Our target was Prp, a ribosomal processing cysteine protease from Bacillota. Its sequence, which may represent a single domain, was: MIKVQIKRNNKYITQIKIKGHAQFGEYGKDLVCAGVSAVATGICNTLAKKGFLEEKKCAIILKNGNIMIDVYENDEVMQVILETLVISLESFTEDYHQYIKITYEEE

The site brought together a helical surface and a neighbouring strand. The binder was a nanobody, numbered here sequentially along its chain, and it began as: QVQLVESGGGLVQVGGSLRLSCVVSGSDSRLIAIGWYRQAPGKRREMVADIFLFDNTEYAGSVKGRFTISRDNAKKTSYLQMNNVKPEDTGVYYCRLLQPGAYWGQGTQVTVSS

Folding the sequences together gives this model.
Amino acid sequence: MIKVQIKRNNKYITQIKIKGHAQFGEYGKDLVCAGVSAVATGICNTLAKKGFLEEKKCAIILKNGNIMIDVYENDEVMQVILETLVISLESFTEDYHQYIKITYEEE
Amino acid sequence: QVQLVESGGGLVQVGGSLRLSCVVSGSDSRLIAIGWYRQAPGKRREMVADIFLFDNTEYAGSVKGRFTISRDNAKKTSYLQMNNVKPEDTGVYYCRLLQPGAYWGQGTQVTVSS
Repeated sequence: MIKVQIKRNNKYITQIKIKGHAQFGEYGKDLVCAGVSAVATGICNTLAKKGFLEEKKCAIILKNGNIMIDVYENDEVMQVILETLVISLESFTEDYHQYIKITYEEE
Repeated sequence: QVQLVESGGGLVQVGGSLRLSCVVSGSDSRLIAIGWYRQAPGKRREMVADIFLFDNTEYAGSVKGRFTISRDNAKKTSYLQMNNVKPEDTGVYYCRLLQPGAYWGQGTQVTVSS
């Protein structure tokens, strides 16, 4: 099961964690894993290409099949990019809730 | 401490080939955005090539088709394969990694001679 944790502060996303990404061997899991991987990778590349890593506005950690995105300094464009990731992951839960779970935390 | 160490620089003849390596230490994360920049004497440091996740690559127009950036995630290493080198390719080549901020290596000299 892929586990997603989304932290917010007054509606702004402050952290996204995606776990369980490397534990795939079942047919249905492989489809969800590929989709999550493609979306998450595209978002991470976008954050990097837009300069948010270089400007120290966020950090991305990719370790052991897990993804963590931390927001250090908010930016309106960055929030749209992060919201796109969240919406994309939520779309998977509508049809694949046995393979992906999203939890929300307010700071 | 994140550290970048370039190697593989040296003297190469016009039209020849050379392979640069950049080893990253001190980071547990997979490398997201790593690239190569170069600086010729009296000129500004310029982008040569960048590589992102899923091998999404970008090249300066002056090296496209001649240089290839790649990486080995297990070794935390980026490579710049330089083919059909030209005198204009002479300079100090720097590896750059994006972690919050930019980290730079010390550079490796590439000299193209006729």

All structures and binding effects here came from building and evaluating interfaces by computer, and none was measured. On the target, the helical side offered T41, C44, N45, A48, K49, L53 and E54, a loop carried K56, and the strand ran from A59 to K63. The nanobody's CDR1 lay along that strand, CDR2 covered the helical surface from T41 to K49, and CDR3 reached the target's L53, E54 and A59. Each mutant was compared with the parent, meaning the best design up to that point.

We began with R to L at position 30 and I to W at 32 in CDR1, plus F to V at 52 and N to T at 56 in CDR2. Computed binding fell sharply. No reliable pose emerged, so the cause was unclear, but tryptophan may have been too bulky where isoleucine had fitted against the target's I60 and L62.

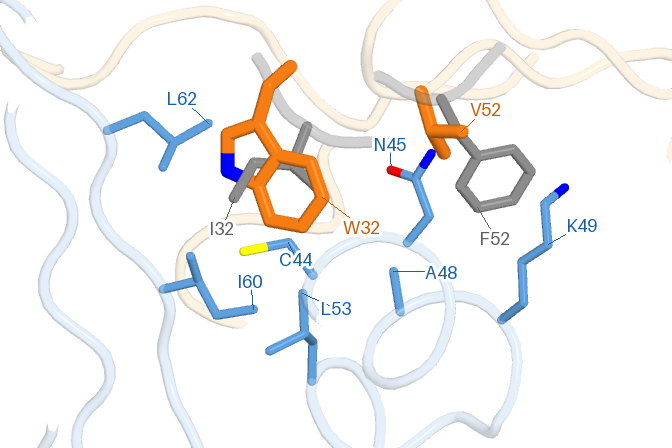
I to W at 32 and F to V at 52, with old side chains gray, new ones orange, and target residues including A48, I60 and L62 blue. These views use one predicted model apiece and draw its polar contacts as dashes; the text follows the consensus of the predictions, so the two can differ.

R to I at position 30 and I to V at 32, both in CDR1, were predicted to be beneficial. Position 30 kept its backbone hydrogen bond and packing with target L62, and valine still touched target I60 and L62. With the contacts unchanged, we could only infer that compact, branched side chains suited this hydrophobic patch. This mutant became the parent.

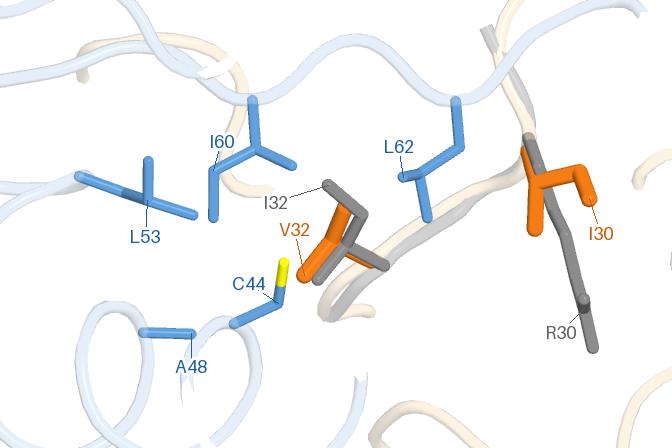
I to V at 32 and R to I at 30, with target C44, I60 and L62.

A to V at position 33, I to M at 34, F to Y at 52 and N to I at 56 were together predicted to be neutral. The CDR1 pair had little contact with the target. In CDR2, tyrosine kept the packing on target A48 and K49 and added N45, while isoleucine gave up a hydrogen bond to K49. Binder R96 gained a salt bridge to target E54, but binder V32 left target L62. These changes may have cancelled, and the parent stayed.

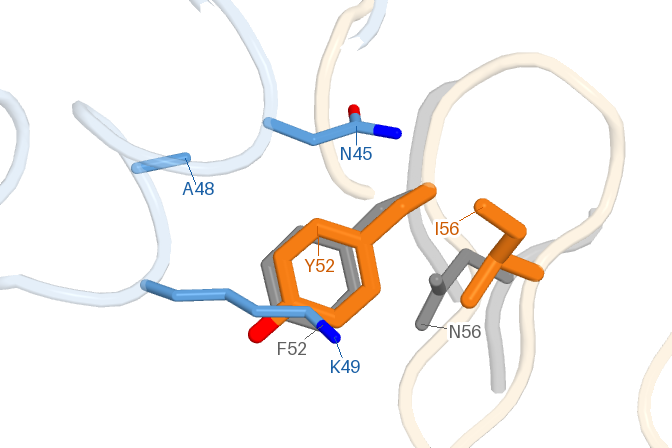
F to Y at 52 and N to I at 56, with target N45, A48 and K49.

Pairing A to V at position 33 with Q to G at 99, in CDR3, left computed binding about the same. Valine only grazed the target. Glycine made a new backbone hydrogen bond with target I60, and the R96 salt bridge appeared again. However, binder I30 lost its packing on target L62, as did binder P100 on target A59 and Y72. Neither substitution was kept.

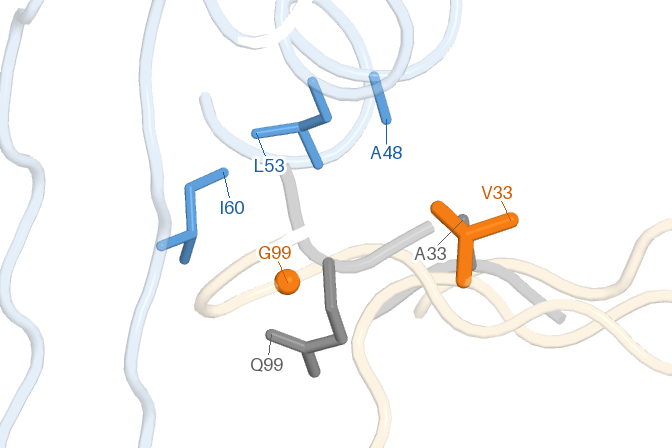
Q to G at 99 and A to V at 33, with target A48, L53 and I60.

The next mutant carried D to I at position 28, L to N at 53, L to W at 98 and G to W at 101, and was strongly disfavored by the calculation. It could not be placed with confidence. It lacked the acid that had paired with target K63 and the leucine that had covered target T41, N45 and L62, while two tryptophans may have crowded CDR3.

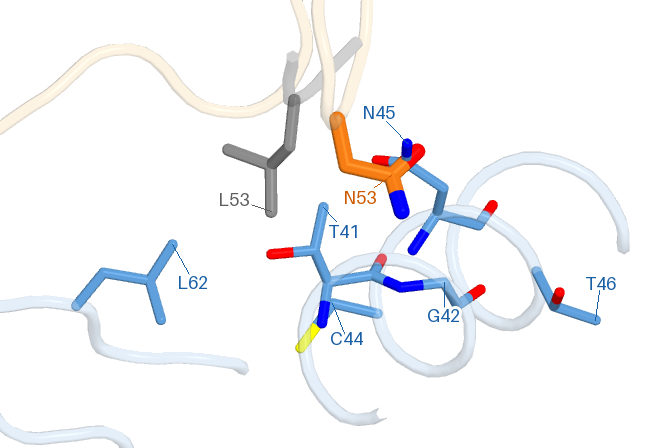
L to N at 53, overlaid on the parent's pose, with target T41, N45 and L62.

F to E at position 52 with G to D at 101 gave a much poorer predicted binder, with no dependable pose. Glutamate might have seemed a partner for target K49, but it replaced a ring that had packed on both A48 and K49. Aspartate may also have disturbed the glycine's backbone bond to target L53.

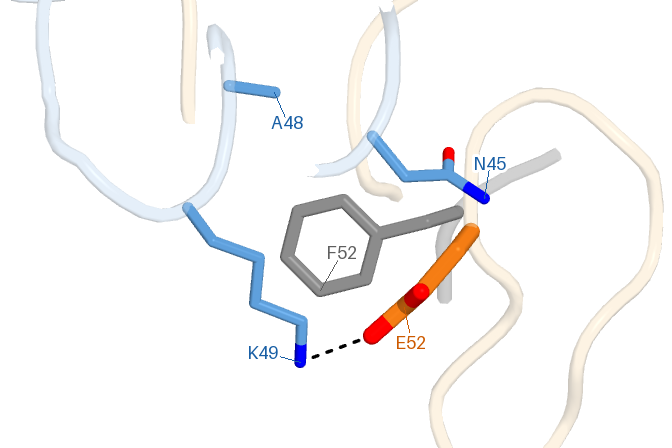
F to E at 52, with target N45, A48 and K49.

We then tried S to W at position 29, L to H at 98, P to V at 100 and G to M at 101. The set was predicted to be highly deleterious, and its pose was uncertain. Every replaced residue had engaged the target, including the serine bonded to the backbone of L62 and the leucine resting on L53 and E54, so no single culprit stood out.

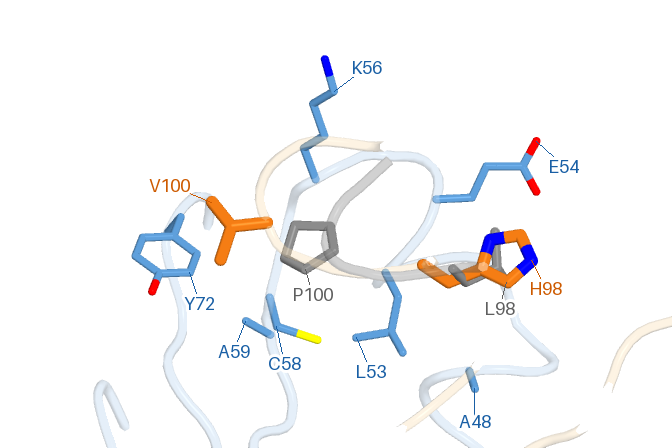
P to V at 100 and L to H at 98, with target L53, E54, A59 and Y72.

With I to V at position 30, L to F at 53, E to D at 58 and L to T at 98, computed binding dropped steeply. Again no convincing pose formed. The shorter aspartate might not have reached target K49, and threonine offered less hydrophobic surface to target L53, but these remained guesses.

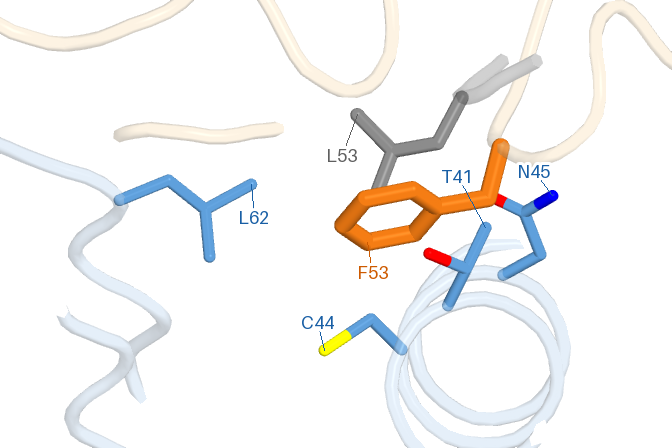
L to F at 53, superimposed on the parent's pose, with target T41, N45 and L62.

F to G at position 54 and N to I at 56 in CDR2, with Q to G at 99 and P to E at 100 in CDR3, were favored by the calculation. Both new CDR3 residues formed backbone hydrogen bonds with target I60, and the glutamate packed on target I61. Proline has no backbone NH to donate, so replacing it may have helped the loop pair with the strand. Binder R96 also bridged to target E54. These gains apparently outweighed the loss of position 54's packing on target T41, position 56's bond to target K49 and G101's bond to target L53. All four substitutions were carried forward.

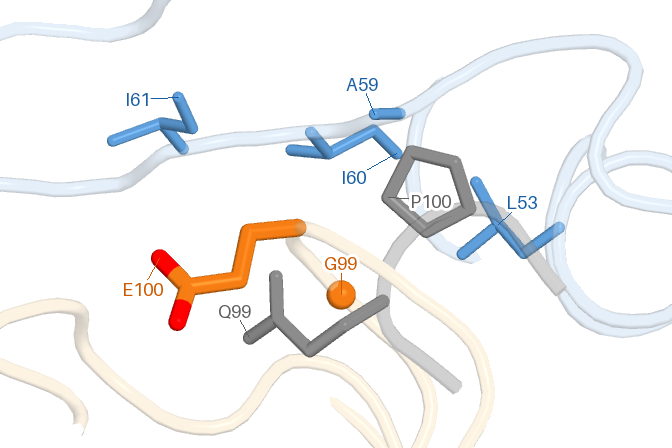
P to E at 100 and Q to G at 99, with the old binder laid onto the new pose beside target A59, I60 and I61.

S to W at position 29, I to L at 30, L to F at 98 and A to W at 102 made a far poorer predicted binder. No trustworthy pose was found. Large rings may have been hard to fit at 98 and 102, which had both packed on target E54, and position 29 had lost its hydrogen-bonding hydroxyl.

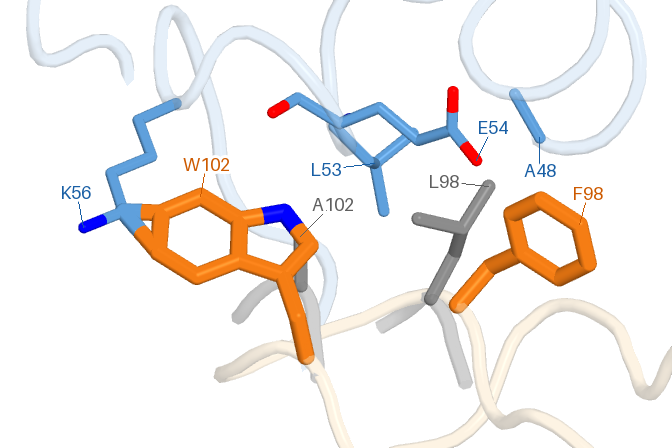
L to F at 98 and A to W at 102, with target L53, E54 and K56.

Two CDR1 substitutions, L to P at position 31 and I to M at 34, raised computed binding. Neither position held a steady target contact before or after, although binder V32, between them, gained packing on target C44. The effect was presumably indirect, perhaps through the shape of the loop. This became the new parent.

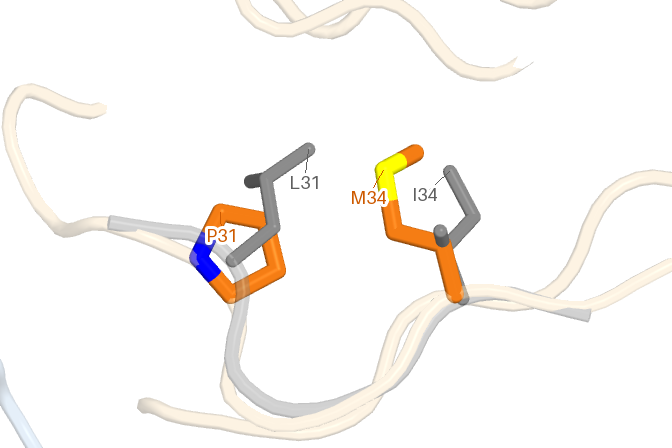
L to P at 31 and I to M at 34, with no target residue near enough to be drawn.

S to M at position 29, R to T at 96, L to Y at 98 and E to D at 100 were predicted to be deleterious. Tyrosine and aspartate preserved their predecessors' contacts. Methionine packed on target I61 and K63 but lost the bond to L62, and threonine lost the salt bridge to target E54. Those missing polar links were the likeliest explanation.

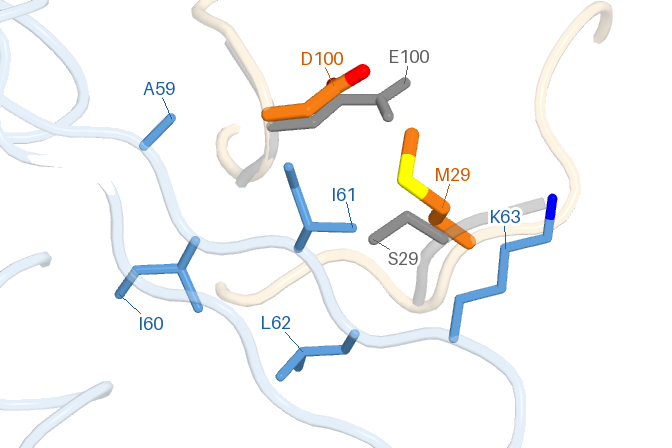
S to M at 29 and E to D at 100, with target I60, I61, L62 and K63.

Computed binding went down with D to P at position 28 and F to S at 52. Proline picked up packing on target K63, but serine scarcely reached the surface formed by target N45, A48 and K49 that the ring had covered. Binder E58 also lost its salt bridge to K49, suggesting that the ring helped position that lysine, and binder E100 came off target I61.

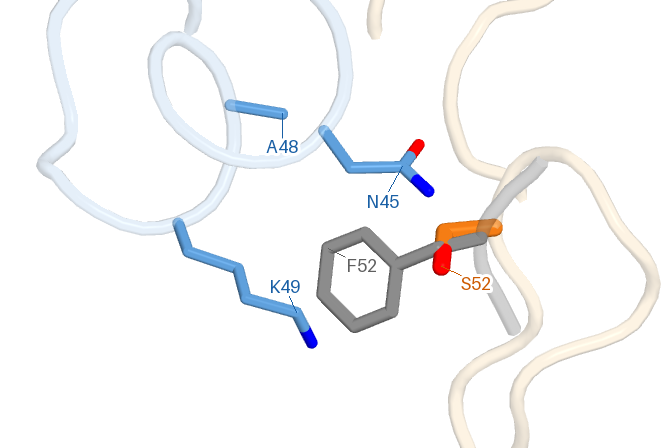
F to S at 52, with target N45, A48 and K49.

The calculation heavily disfavored I to L at position 30, V to E at 32, F to L at 52 and G to V at 99. Without a credible pose we could only speculate, but burying a charge where valine had met target C44, L53 and I60 would probably have been costly.

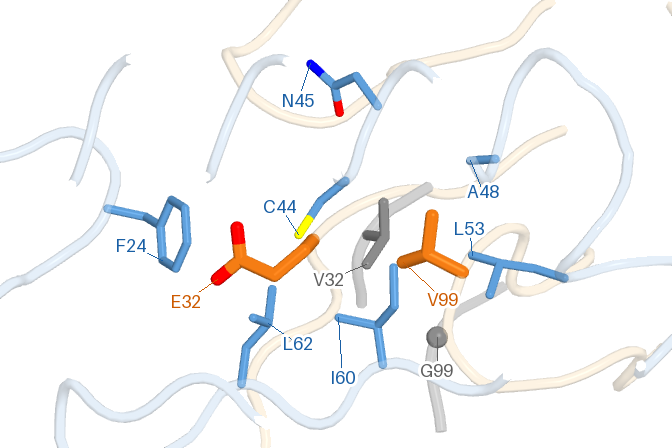
V to E at 32 and G to V at 99, overlaid on the parent's pose, with target C44, L53 and I60.

In CDR2, F to H at position 52 with L to Q at 53 gave a poorer predicted binder. Histidine kept contact with target N45 and K49 but not A48, while glutamine kept the backbone bond to N45 and the packing on target L62 but left T41. The E58 salt bridge and E100 packing vanished again. This surface seemed to prefer more hydrophobic partners.

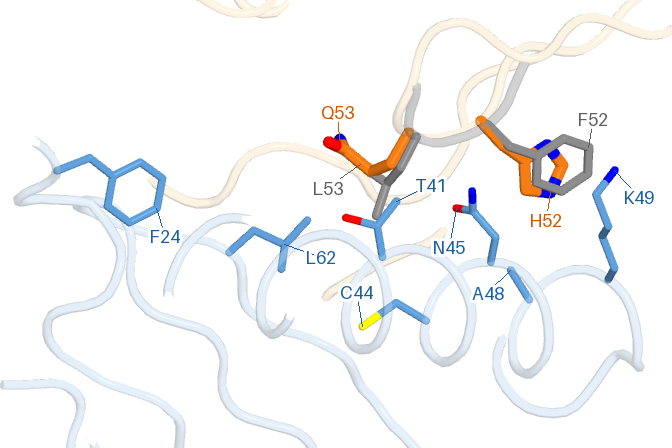
L to Q at 53 and F to H at 52, with target T41, N45, A48 and K49.

G to E at position 99 and E to D at 100 lowered computed binding. Both backbone bonds to target I60 disappeared, along with binder L98's packing on target L53 and E54. Aspartate at 100 had kept its contacts in an earlier mutant, so losing the glycine was the more likely cause.

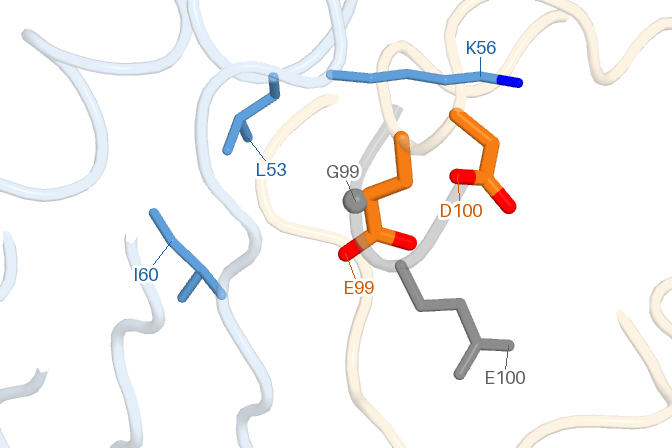
E to D at 100 and G to E at 99, with the old binder laid onto the new pose beside target L53, K56 and I60.

L to F at position 53 together with G to A at 99 was predicted to be strongly deleterious. Phenylalanine retained the leucine's contacts and even added target F24, yet alanine lost the backbone bond to target I60. Binder S29 also let go of target I61 and L62, and binder V32 of target L53. Either added bulk could have shifted the binder.

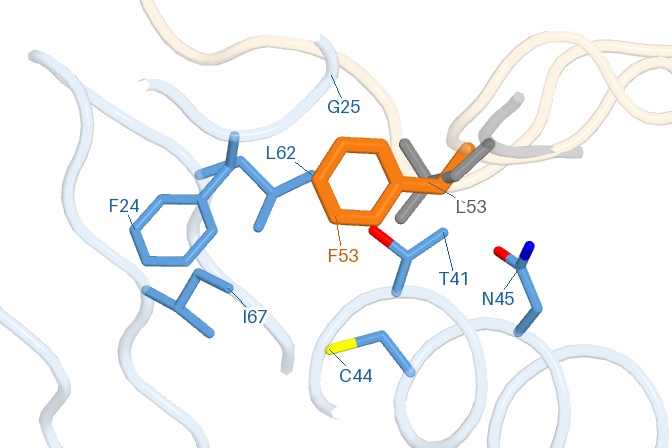
L to F at 53, with target F24, T41, N45 and L62.

Another mutant combined S to W at position 29, V to I at 32, I to R at 56 and R to Q at 96, and it was disfavored by the calculation. Isoleucine added packing on target L62, and arginine stayed peripheral. Tryptophan, though, merely brushed the strand that serine had bonded to, and glutamine reduced the salt bridge with target E54 to a hydrogen bond. Those losses probably dominated.

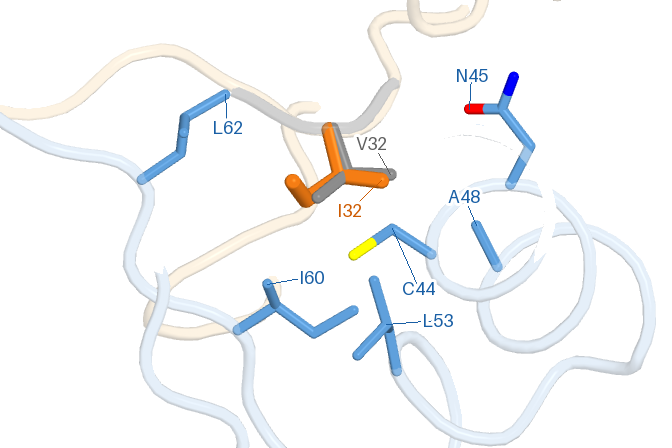
V to I at 32, with target C44, L53, I60 and L62.

S to N at position 29, I to V at 30, V to G at 32 and G to V at 99 sent computed binding far down. Valine at 30 held its contacts, but asparagine lost the bond to target L62, and glycine vacated the patch of target C44, L53 and I60. Both CDR3 backbone bonds to I60 went too, so the binder appeared to have loosened along the strand.

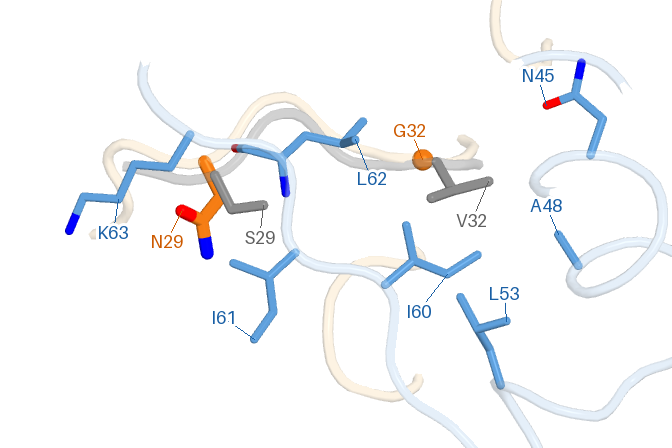
V to G at 32 and S to N at 29, with target L53, I60, I61 and L62.

The best design overall was therefore the parent carrying I30, P31, V32, M34, G54, I56, G99 and E100. It was a far better predicted binder than the start, with a confidently modelled interface, and its sequence was: QVQLVESGGGLVQVGGSLRLSCVVSGSDSIPVAMGWYRQAPGKRREMVADIFLGDITEYAGSVKGRFTISRDNAKKTSYLQMNNVKPEDTGVYYCRLLGEGAYWGQGTQVTVSS

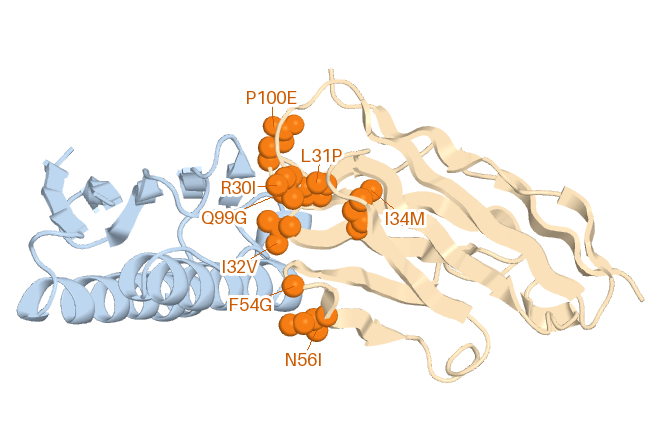
The whole final complex, with the target pale blue, the binder pale orange and side chains that differ from the start as orange spheres.

So what did this target want? The predictions favored a binder that gripped the strand's backbone, with S29 and I30 bonding to target L62, and G99 and E100 bonding to target I60. They favored hydrophobic side chains of the right size alongside: binder V32 against target C44, L53 and I60, binder L53 on target T41 and L62, and binder L98 on target L53 and E54. An aromatic ring at binder position 52 suited target N45, A48 and K49, while binder E58 and R96 supplied opposite charges for target K49 and E54.

The predictions went against mutants that replaced S29, gave position 99 a side chain once it had paired with the strand, put small or strongly polar residues at 32 or 52, swapped either leucine, or removed R96. Because the substitutions came in groups, these were patterns across mutants, and the contribution of any single residue remained an inference.